# Redesigning a minibinder against a Prunus NB-ARC domain-containing protein

Target sequence: MGILEKLPNLTTLNLKSQAFKENTKILVFSKEGFPSLQYLFVNGMFGITEWRVEEGAMPRLCRLNITYCSGLTTLPDGLRYLTNLRELTIRGMRKELHRRIEEDGEDFYKIQHVPSLVIGEPMQ

Starting minibinder, 91 residues: GPFFDDDNSSLFLSTYSPYADISREAQLAEAERVFEVFREMFEEEGDENAIRRLEEFAEEFRGSDELVRGIEARRNSETGEVVFRKIPYPN

Folding the sequences together gives this model.
């Protein structure tokens, strides 16, 4: 899958539950990957249990929407490097993940730089 | 922005040209890389029908002079069928 992140003009990426037909467990956004990406949508990736964002990945990312990724219990630490991120939408994730990103939660530091946080309801 | 809004699962990959003057040659080069990504994904899945549809789309895409904003692949969750289409520029 490394070829996709090297595309120089890819600006929008939508990944939905059958995008990588199942055995993918770790979603990695590599340093210098997705150089022009501005909009990332990740919806219903049920098999993902780990999500990593390396420093220097997605340098132009402006909007991130992640919803219904039931295998994730935390957000990646590397979100703090996405300094151009203007909007972050999180909805339908596990209750424990949502708890961690409340203002007094231990993971809020990962997203506190984002001007627009749209935090919806957790799953169930 | 582009949102999923139907209840069927879909793969969506969009490539925007940030430039009004992107040449057809440059677009074809980028499209070939996109085709490689999809082919690799479907080969890992063993989805021969998806590969066949991809190759049909790629042949038609190479034969056209039309400039497009990107390429979409969408999978129907009920049938498993993958459909490819060009994303046109607005207007």

All structures and binding outcomes here were computed predictions, not measurements.

The binder's first strand lay along a target strand, with backbone hydrogen bonds joining binder F12 to target N14 and binder S14 to target T12. Binder L11, L13 and T15 rested on target A19, L4 and L10, respectively. From the binder's first helix, V37 met the target's helical I3 and L4, and E30 hydrogen-bonded to target loop residue N9. Target K21 formed a salt bridge with binder D47 but also lay near the positively charged binder R75.

## 1. R33E

With R33E, predicted binding came out weaker than for the running best, the starting design. R33, in the binder's first helix, had only grazed target L7. Glutamate shortened the side chain and reversed its charge, and the candidate could not be placed confidently on the target. That faint original contact did not explain the loss.

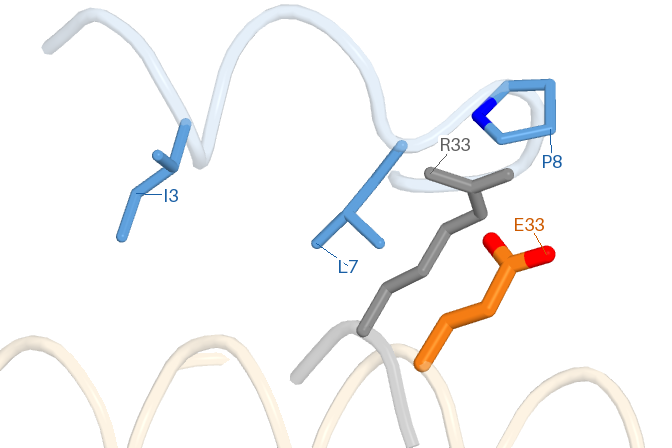
R33E near target I3, L7 and P8, with the old side chain in gray, the new one in orange and target residues in blue. Only one of the repeated predictions is pictured each time, with dashes for its possible hydrogen bonds; the text counts only contacts that most of the models share.

## 2. V34E, E45Y

In the V34E/E45Y variant, the modelled interaction with the target was weakened. Both positions lay in the binder's first helix, where V34 had brushed target L7 and E45 had skirted target A19, F20 and K21. No reliable pose emerged. A carboxylate beside leucine may have been unfavorable, but its effect could not be separated from that of the bulky tyrosine.

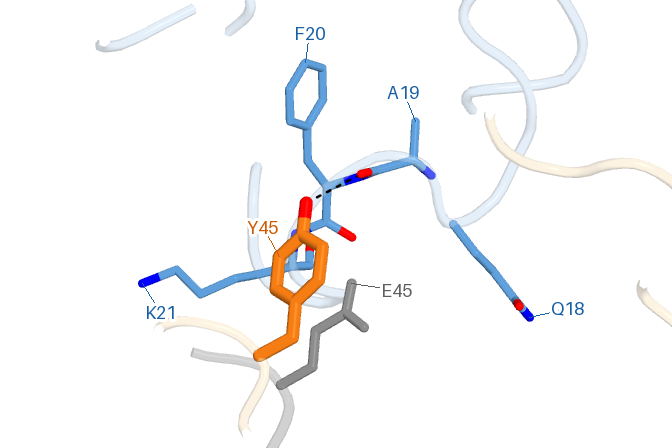
E45Y beside target Q18, A19, F20 and K21.

## 3. P2R, F3I, L13S, S77N

P2R, F3I, L13S and S77N on the binder: predicted binding down against the running best. Binder L13 had rested against target L4. Of the binder's loop residues, P2 and F3 had no steady contact and S77 scarcely reached target Q18. The new pose was uncertain. Trading a hydrophobic contact for a small polar serine was the likeliest cause, though it was not isolated.

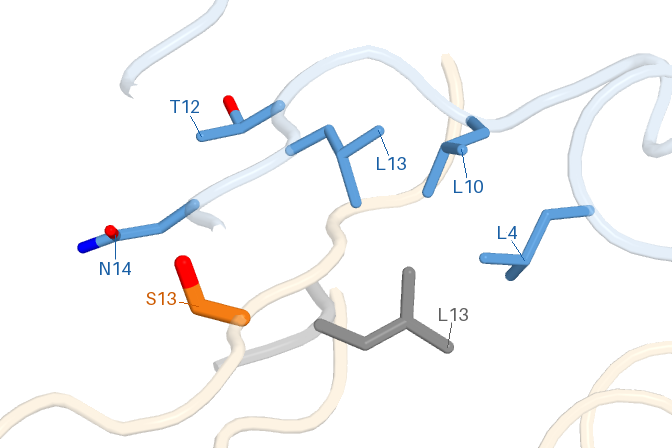
Binder L13S among target L4, L10, T12, L13 and N14.

## 4. L11F, F12Y

Variant L11F/F12Y behaved in the prediction as a binder about equivalent to the running best, and was not kept. In the binder's first strand, F11 met target A19 as leucine had, while Y12 retained the packing and backbone hydrogen bond with target N14. Backbone pairing does not directly involve the side chain, which may be why the added hydroxyl was tolerated.

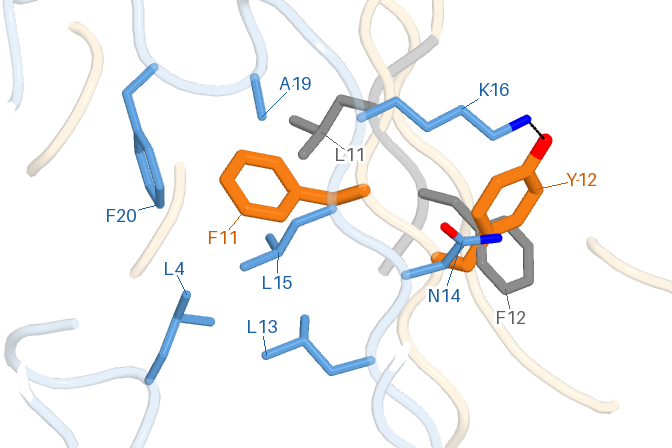
L11F and F12Y with target N14, L15, A19 and F20.

## 5. F4Q, S10H, S14H, R33W

With F4Q, S10H, S14H and R33W, computed binding came out weaker than for the running best. Binder F4, S10 and R33 had made only glancing contacts with target N43, K16 and L7, respectively, whereas binder S14 had paired with target T12. No dependable complex resulted. Histidines may have crowded the paired strands, but the loop glutamine or helix tryptophan could also have been responsible.

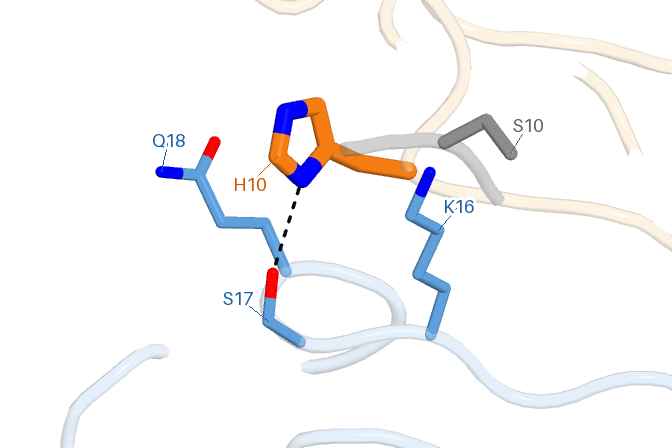
S10H next to target K16, S17 and Q18.

## 6. D5N

In the D5N variant, the predicted interaction with the target was preserved. Neither aspartate nor its neutral amide held a steady contact from this binder loop, suggesting that the charge mattered little. Binder L11 picked up packing against target K16 without evident benefit, and the starting design remained the running best.

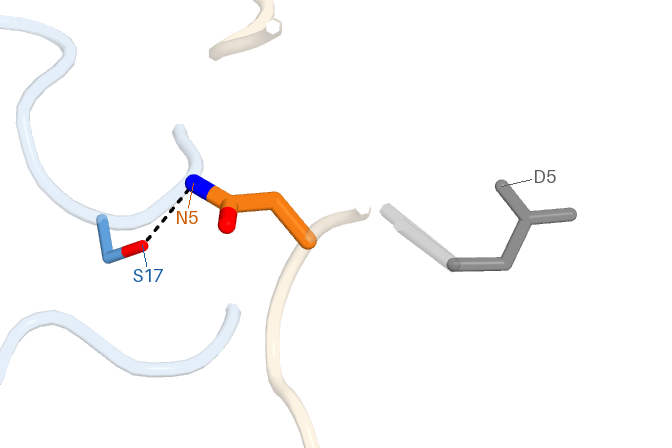
D5N near target S17, with the old binder laid onto the new pose.

## 7. T15K, R75L

T15K and R75L on the binder: modelled binding down against the running best. Binder T15, just past the first strand, had leaned on target L10, and binder R75, in the second strand, on target K21. Leucine removed a positive charge from beside that lysine, yet the candidate found no convincing placement. Any relief may have been outweighed by lost packing or by the long, charged side chain at binder position 15.

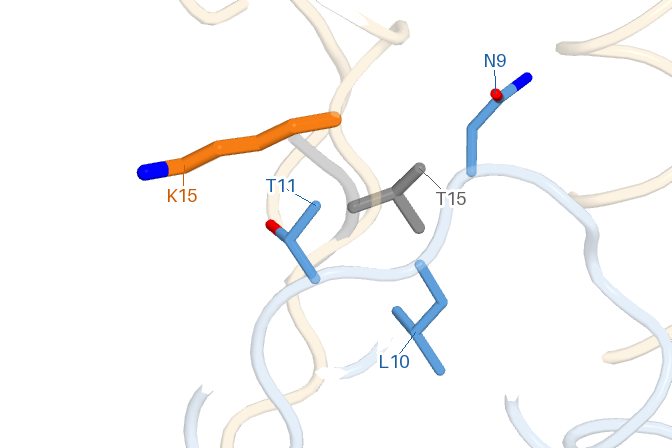
T15K beside target N9, L10 and T11.

## 8. Q27E, R33L, N49S, G63N

Variant Q27E/R33L/N49S/G63N behaved as a compromised binder in the prediction. Of these residues in the binder's first two helices, only R33 had reached the target, lightly touching its L7. The new pose was unreliable, and the old contacts offered no explanation, although the result echoed the earlier replacements of R33.

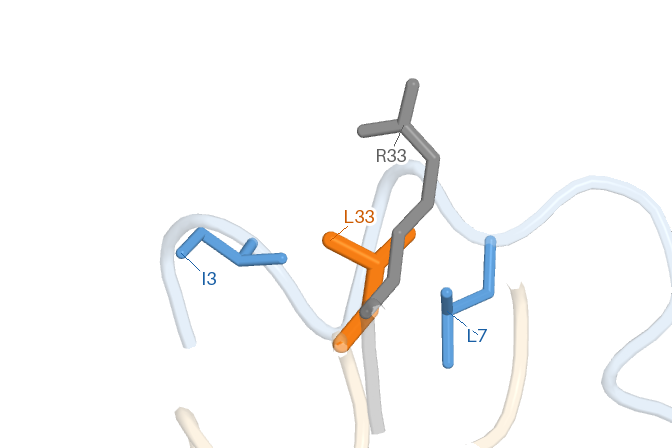
R33L with target I3 and L7.

## 9. N8D, T15S, Y16N

With N8D, T15S and Y16N, predicted binding came out weaker than for the running best. All lay in binder loops: N8 had no steady partner, T15 had contacted target L10, and Y16 had covered target T11 and T12. The complex was not modelled with confidence. Shrinking two adjacent side chains may have removed too much packing at once, but no single change could be blamed.

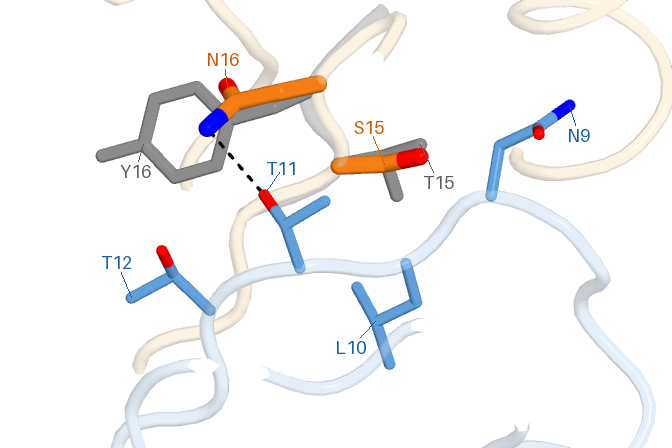
T15S and Y16N along target N9, L10, T11 and T12.

## 10. G1S, T15S

In the G1S/T15S variant, the computed interaction with the target was strengthened. Binder position 1 still had no steady contact, and S15, lacking threonine's methyl group, only brushed target N9 and L10. Farther away, binder R75 left target K21 and hydrogen-bonded to the backbone of target A19. Exchanging repulsion for a hydrogen bond plausibly helped, though which change prompted it was unclear. Both were carried forward.

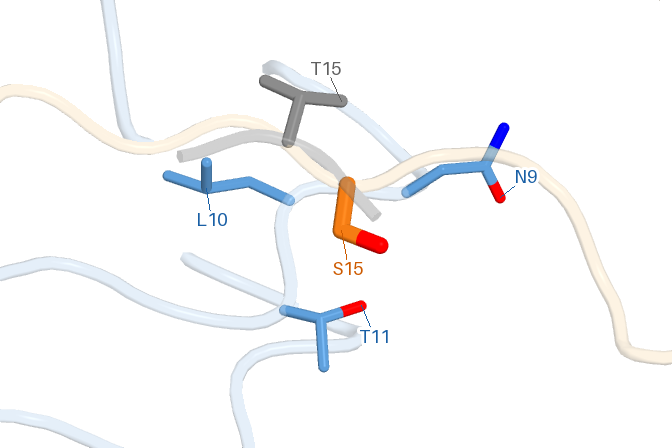
T15S beside target N9, L10 and T11.

## 11. N8T, M41V, E44Q, R75A

N8T, M41V, E44Q and R75A on the binder: predicted binding sharply down against the running best. M41, in the binder's first helix, had nestled against target I3, L4 and F20, and the shorter valine probably could not span that hydrophobic patch. Alanine could not reproduce an arginine side-chain bond to target A19. Binder N8 had only grazed target K16, and binder E44 had no steady contact. No trustworthy pose remained to check these explanations.

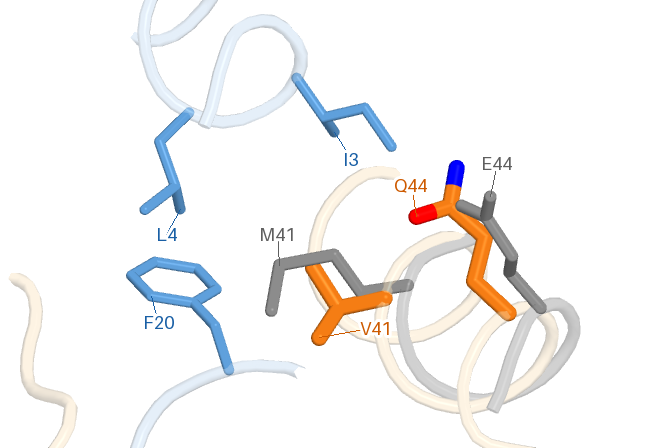
M41V and E44Q with target I3, L4 and F20.

## 12. N8D, L11I, Y19D

Variant N8D/L11I/Y19D behaved as a greatly improved binder in the prediction and became the running best. Binder L11 had by then only skimmed target N14 and L15, whereas I11 settled against target L13, L15 and F20. Isoleucine is hydrophobic and suits strands, making it the likeliest contributor, though it was not tested alone. Binder D8 made only faint contacts, and D19 no steady ones.

The pose also shifted. Binder S14 gained a backbone hydrogen bond to target T11, and binder S15 and R33 closed on target N9 and L7, respectively. Binder E40, M41 and R75 lost their respective contacts with target I3, L4 and A19.

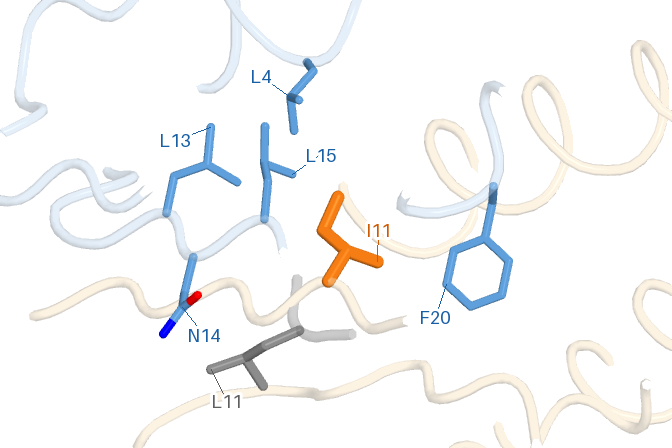
L11I among target L4, L13, N14, L15 and F20.

## 13. Y16N

With Y16N, modelled binding came out stronger than for the running best, and the change was kept. The binder's loop tyrosine had been only loosely touching target N9 and T11. Asparagine allowed a backbone hydrogen bond to target T11, a plausible source of the gain, while packing around target I3, L4 and L7 rearranged. The same change had been part of the weaker candidate 9, when tyrosine still had packing to lose, so its value probably depended on the pose.

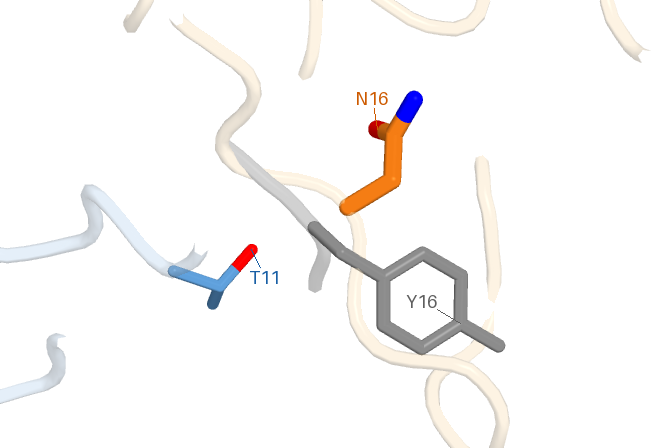
Y16N next to target T11.

## 14. L13I, S15N, N16Y, R33A

In the L13I/S15N/N16Y/R33A variant, the predicted interaction with the target was greatly weakened. Binder position 13 exchanged the hydrophobic target L10 and L13 for polar N14, and binder position 15 left target N9 to pair with the T12 backbone. Binder Y16 gave up the bond to target T11, and binder A33 met target L7 instead of P8.

Binder I11 also lost target L4, L13 and F20. New contacts from binder I22 and E30 apparently could not make up for the lost hydrophobic packing.

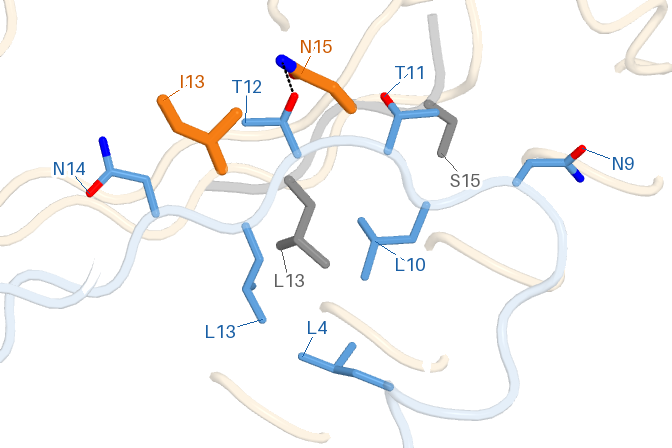
Binder L13I and S15N with target N9, L10, T12, L13 and N14.

## 15. V34H, V37A

V34H and V37A on the binder: computed binding up against the running best. In the binder's first helix, H34 pressed against target L7, which valine had hardly reached, while A37 kept only light contact with target I3 and L4. Binder S9, I11 and L13 gained packing on target S17, A19 and L4, respectively, though other strand contacts lapsed. Adding bulk on one turn and removing it on the next may have seated the helix better. The pair was carried forward.

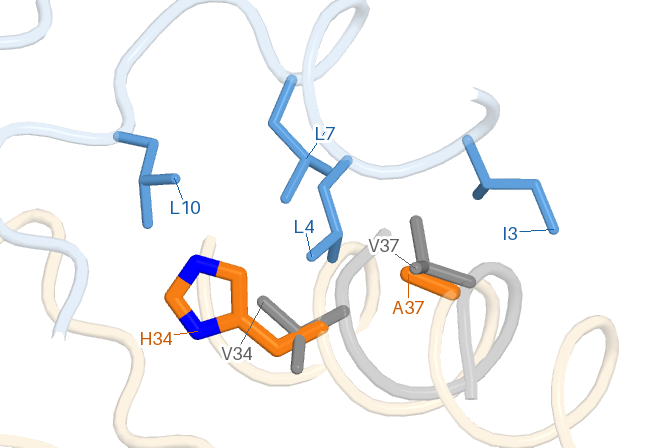
V34H and V37A with target I3, L4, L7 and L10.

## 16. D8Q, S15T, R33L

Variant D8Q/S15T/R33L behaved as a severely compromised binder in the prediction. Binder S15 had hydrogen-bonded to the backbone of target N9 and L10, but threonine merely brushed target N9 and T11. Binder Q8 and L33 kept their predecessors' contacts. The helix gained some packing, while binder S9, I11 and F12 lost theirs on target S17, F20 and N14, respectively. Threonine's methyl group may have spoiled a close fit, although the other changes could have contributed.

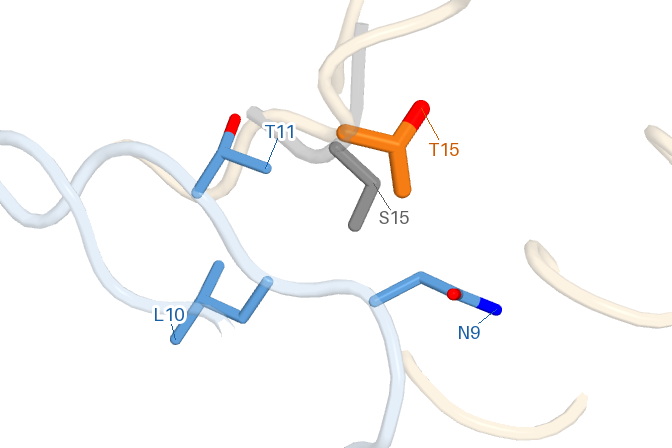
S15T beside target N9, L10 and T11.

## 17. P2E, S17P, E36A, E55D

With P2E, S17P, E36A and E55D, predicted binding came out stronger than for the running best, and all four were kept. Neither the binder's loop positions 2 and 17 nor its helical positions 36 and 55 touched the target steadily, before or after. Binder M41 gained packing on target I3, and binder S9 lost its packing on target S17. Proline may have stiffened its loop, but the contacts did not clearly explain the gain.

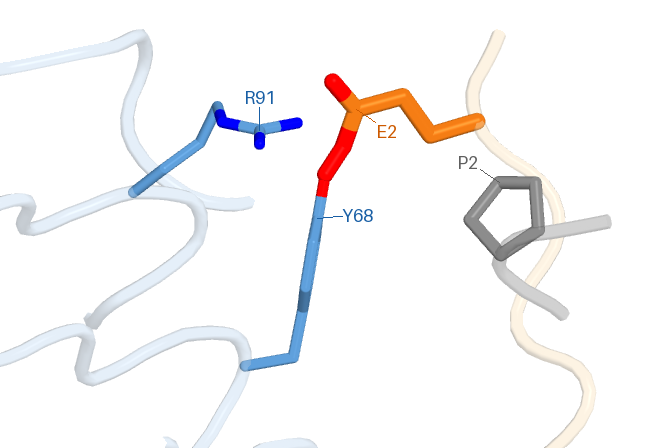
P2E with target Y68 and R91, the old binder laid onto the new pose.

## The final design and what the predictions favor

Candidate 17 was the best overall, with a confidently modelled interface and far stronger predicted binding than the start. It carried G1S, P2E, N8D, L11I, T15S, Y16N, S17P, Y19D, V34H, E36A, V37A and E55D.

Final sequence: SEFFDDDDSSIFLSSNPPDADISREAQLAEAERHFAAFREMFEEEGDENAIRRLDEFAEEFRGSDELVRGIEARRNSETGEVVFRKIPYPN

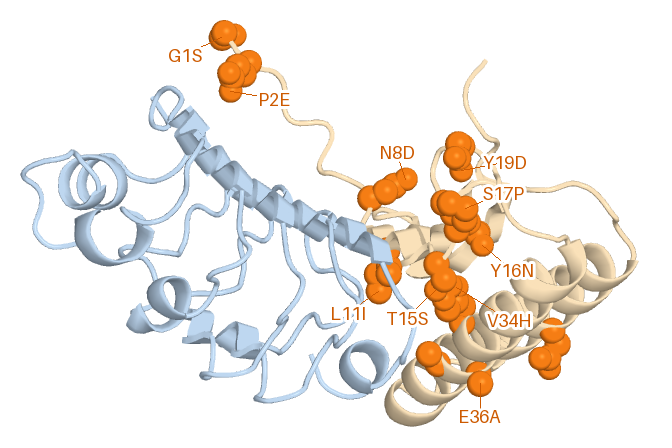
The final complex, with the target in pale blue, the binder in pale orange and side chains that differ from the start as orange spheres.

The predictions favor a binder strand whose S10, F12 and S14 pair backbone to backbone with target K16, N14 and T11/T12. Between them, the binder needs hydrophobic side chains: isoleucine at 11 against target L4, L15, A19 and F20, and leucine at 13 against target L4 and L10. Just past the strand, small polar residues are favored in this pose: serine at 15, bonding to the backbone of target N9 and L10, and asparagine at 16.

On the binder's first helix, the favored arrangement has E30 hydrogen-bonding to target N9, arginine at 33 against target P8, histidine at 34 and alanine at 37 around target L7, and a long hydrophobic M41 over target I3 and L4. Binder F42, A73, R75 and V82 surround target F20.

The predictions argue against side chains larger than serine at binder position 15, against shortening M41, and against replacing binder L13, R33 or R75. Apart from R33E, these warnings come from combined changes, so the blame on any one position remains an inference.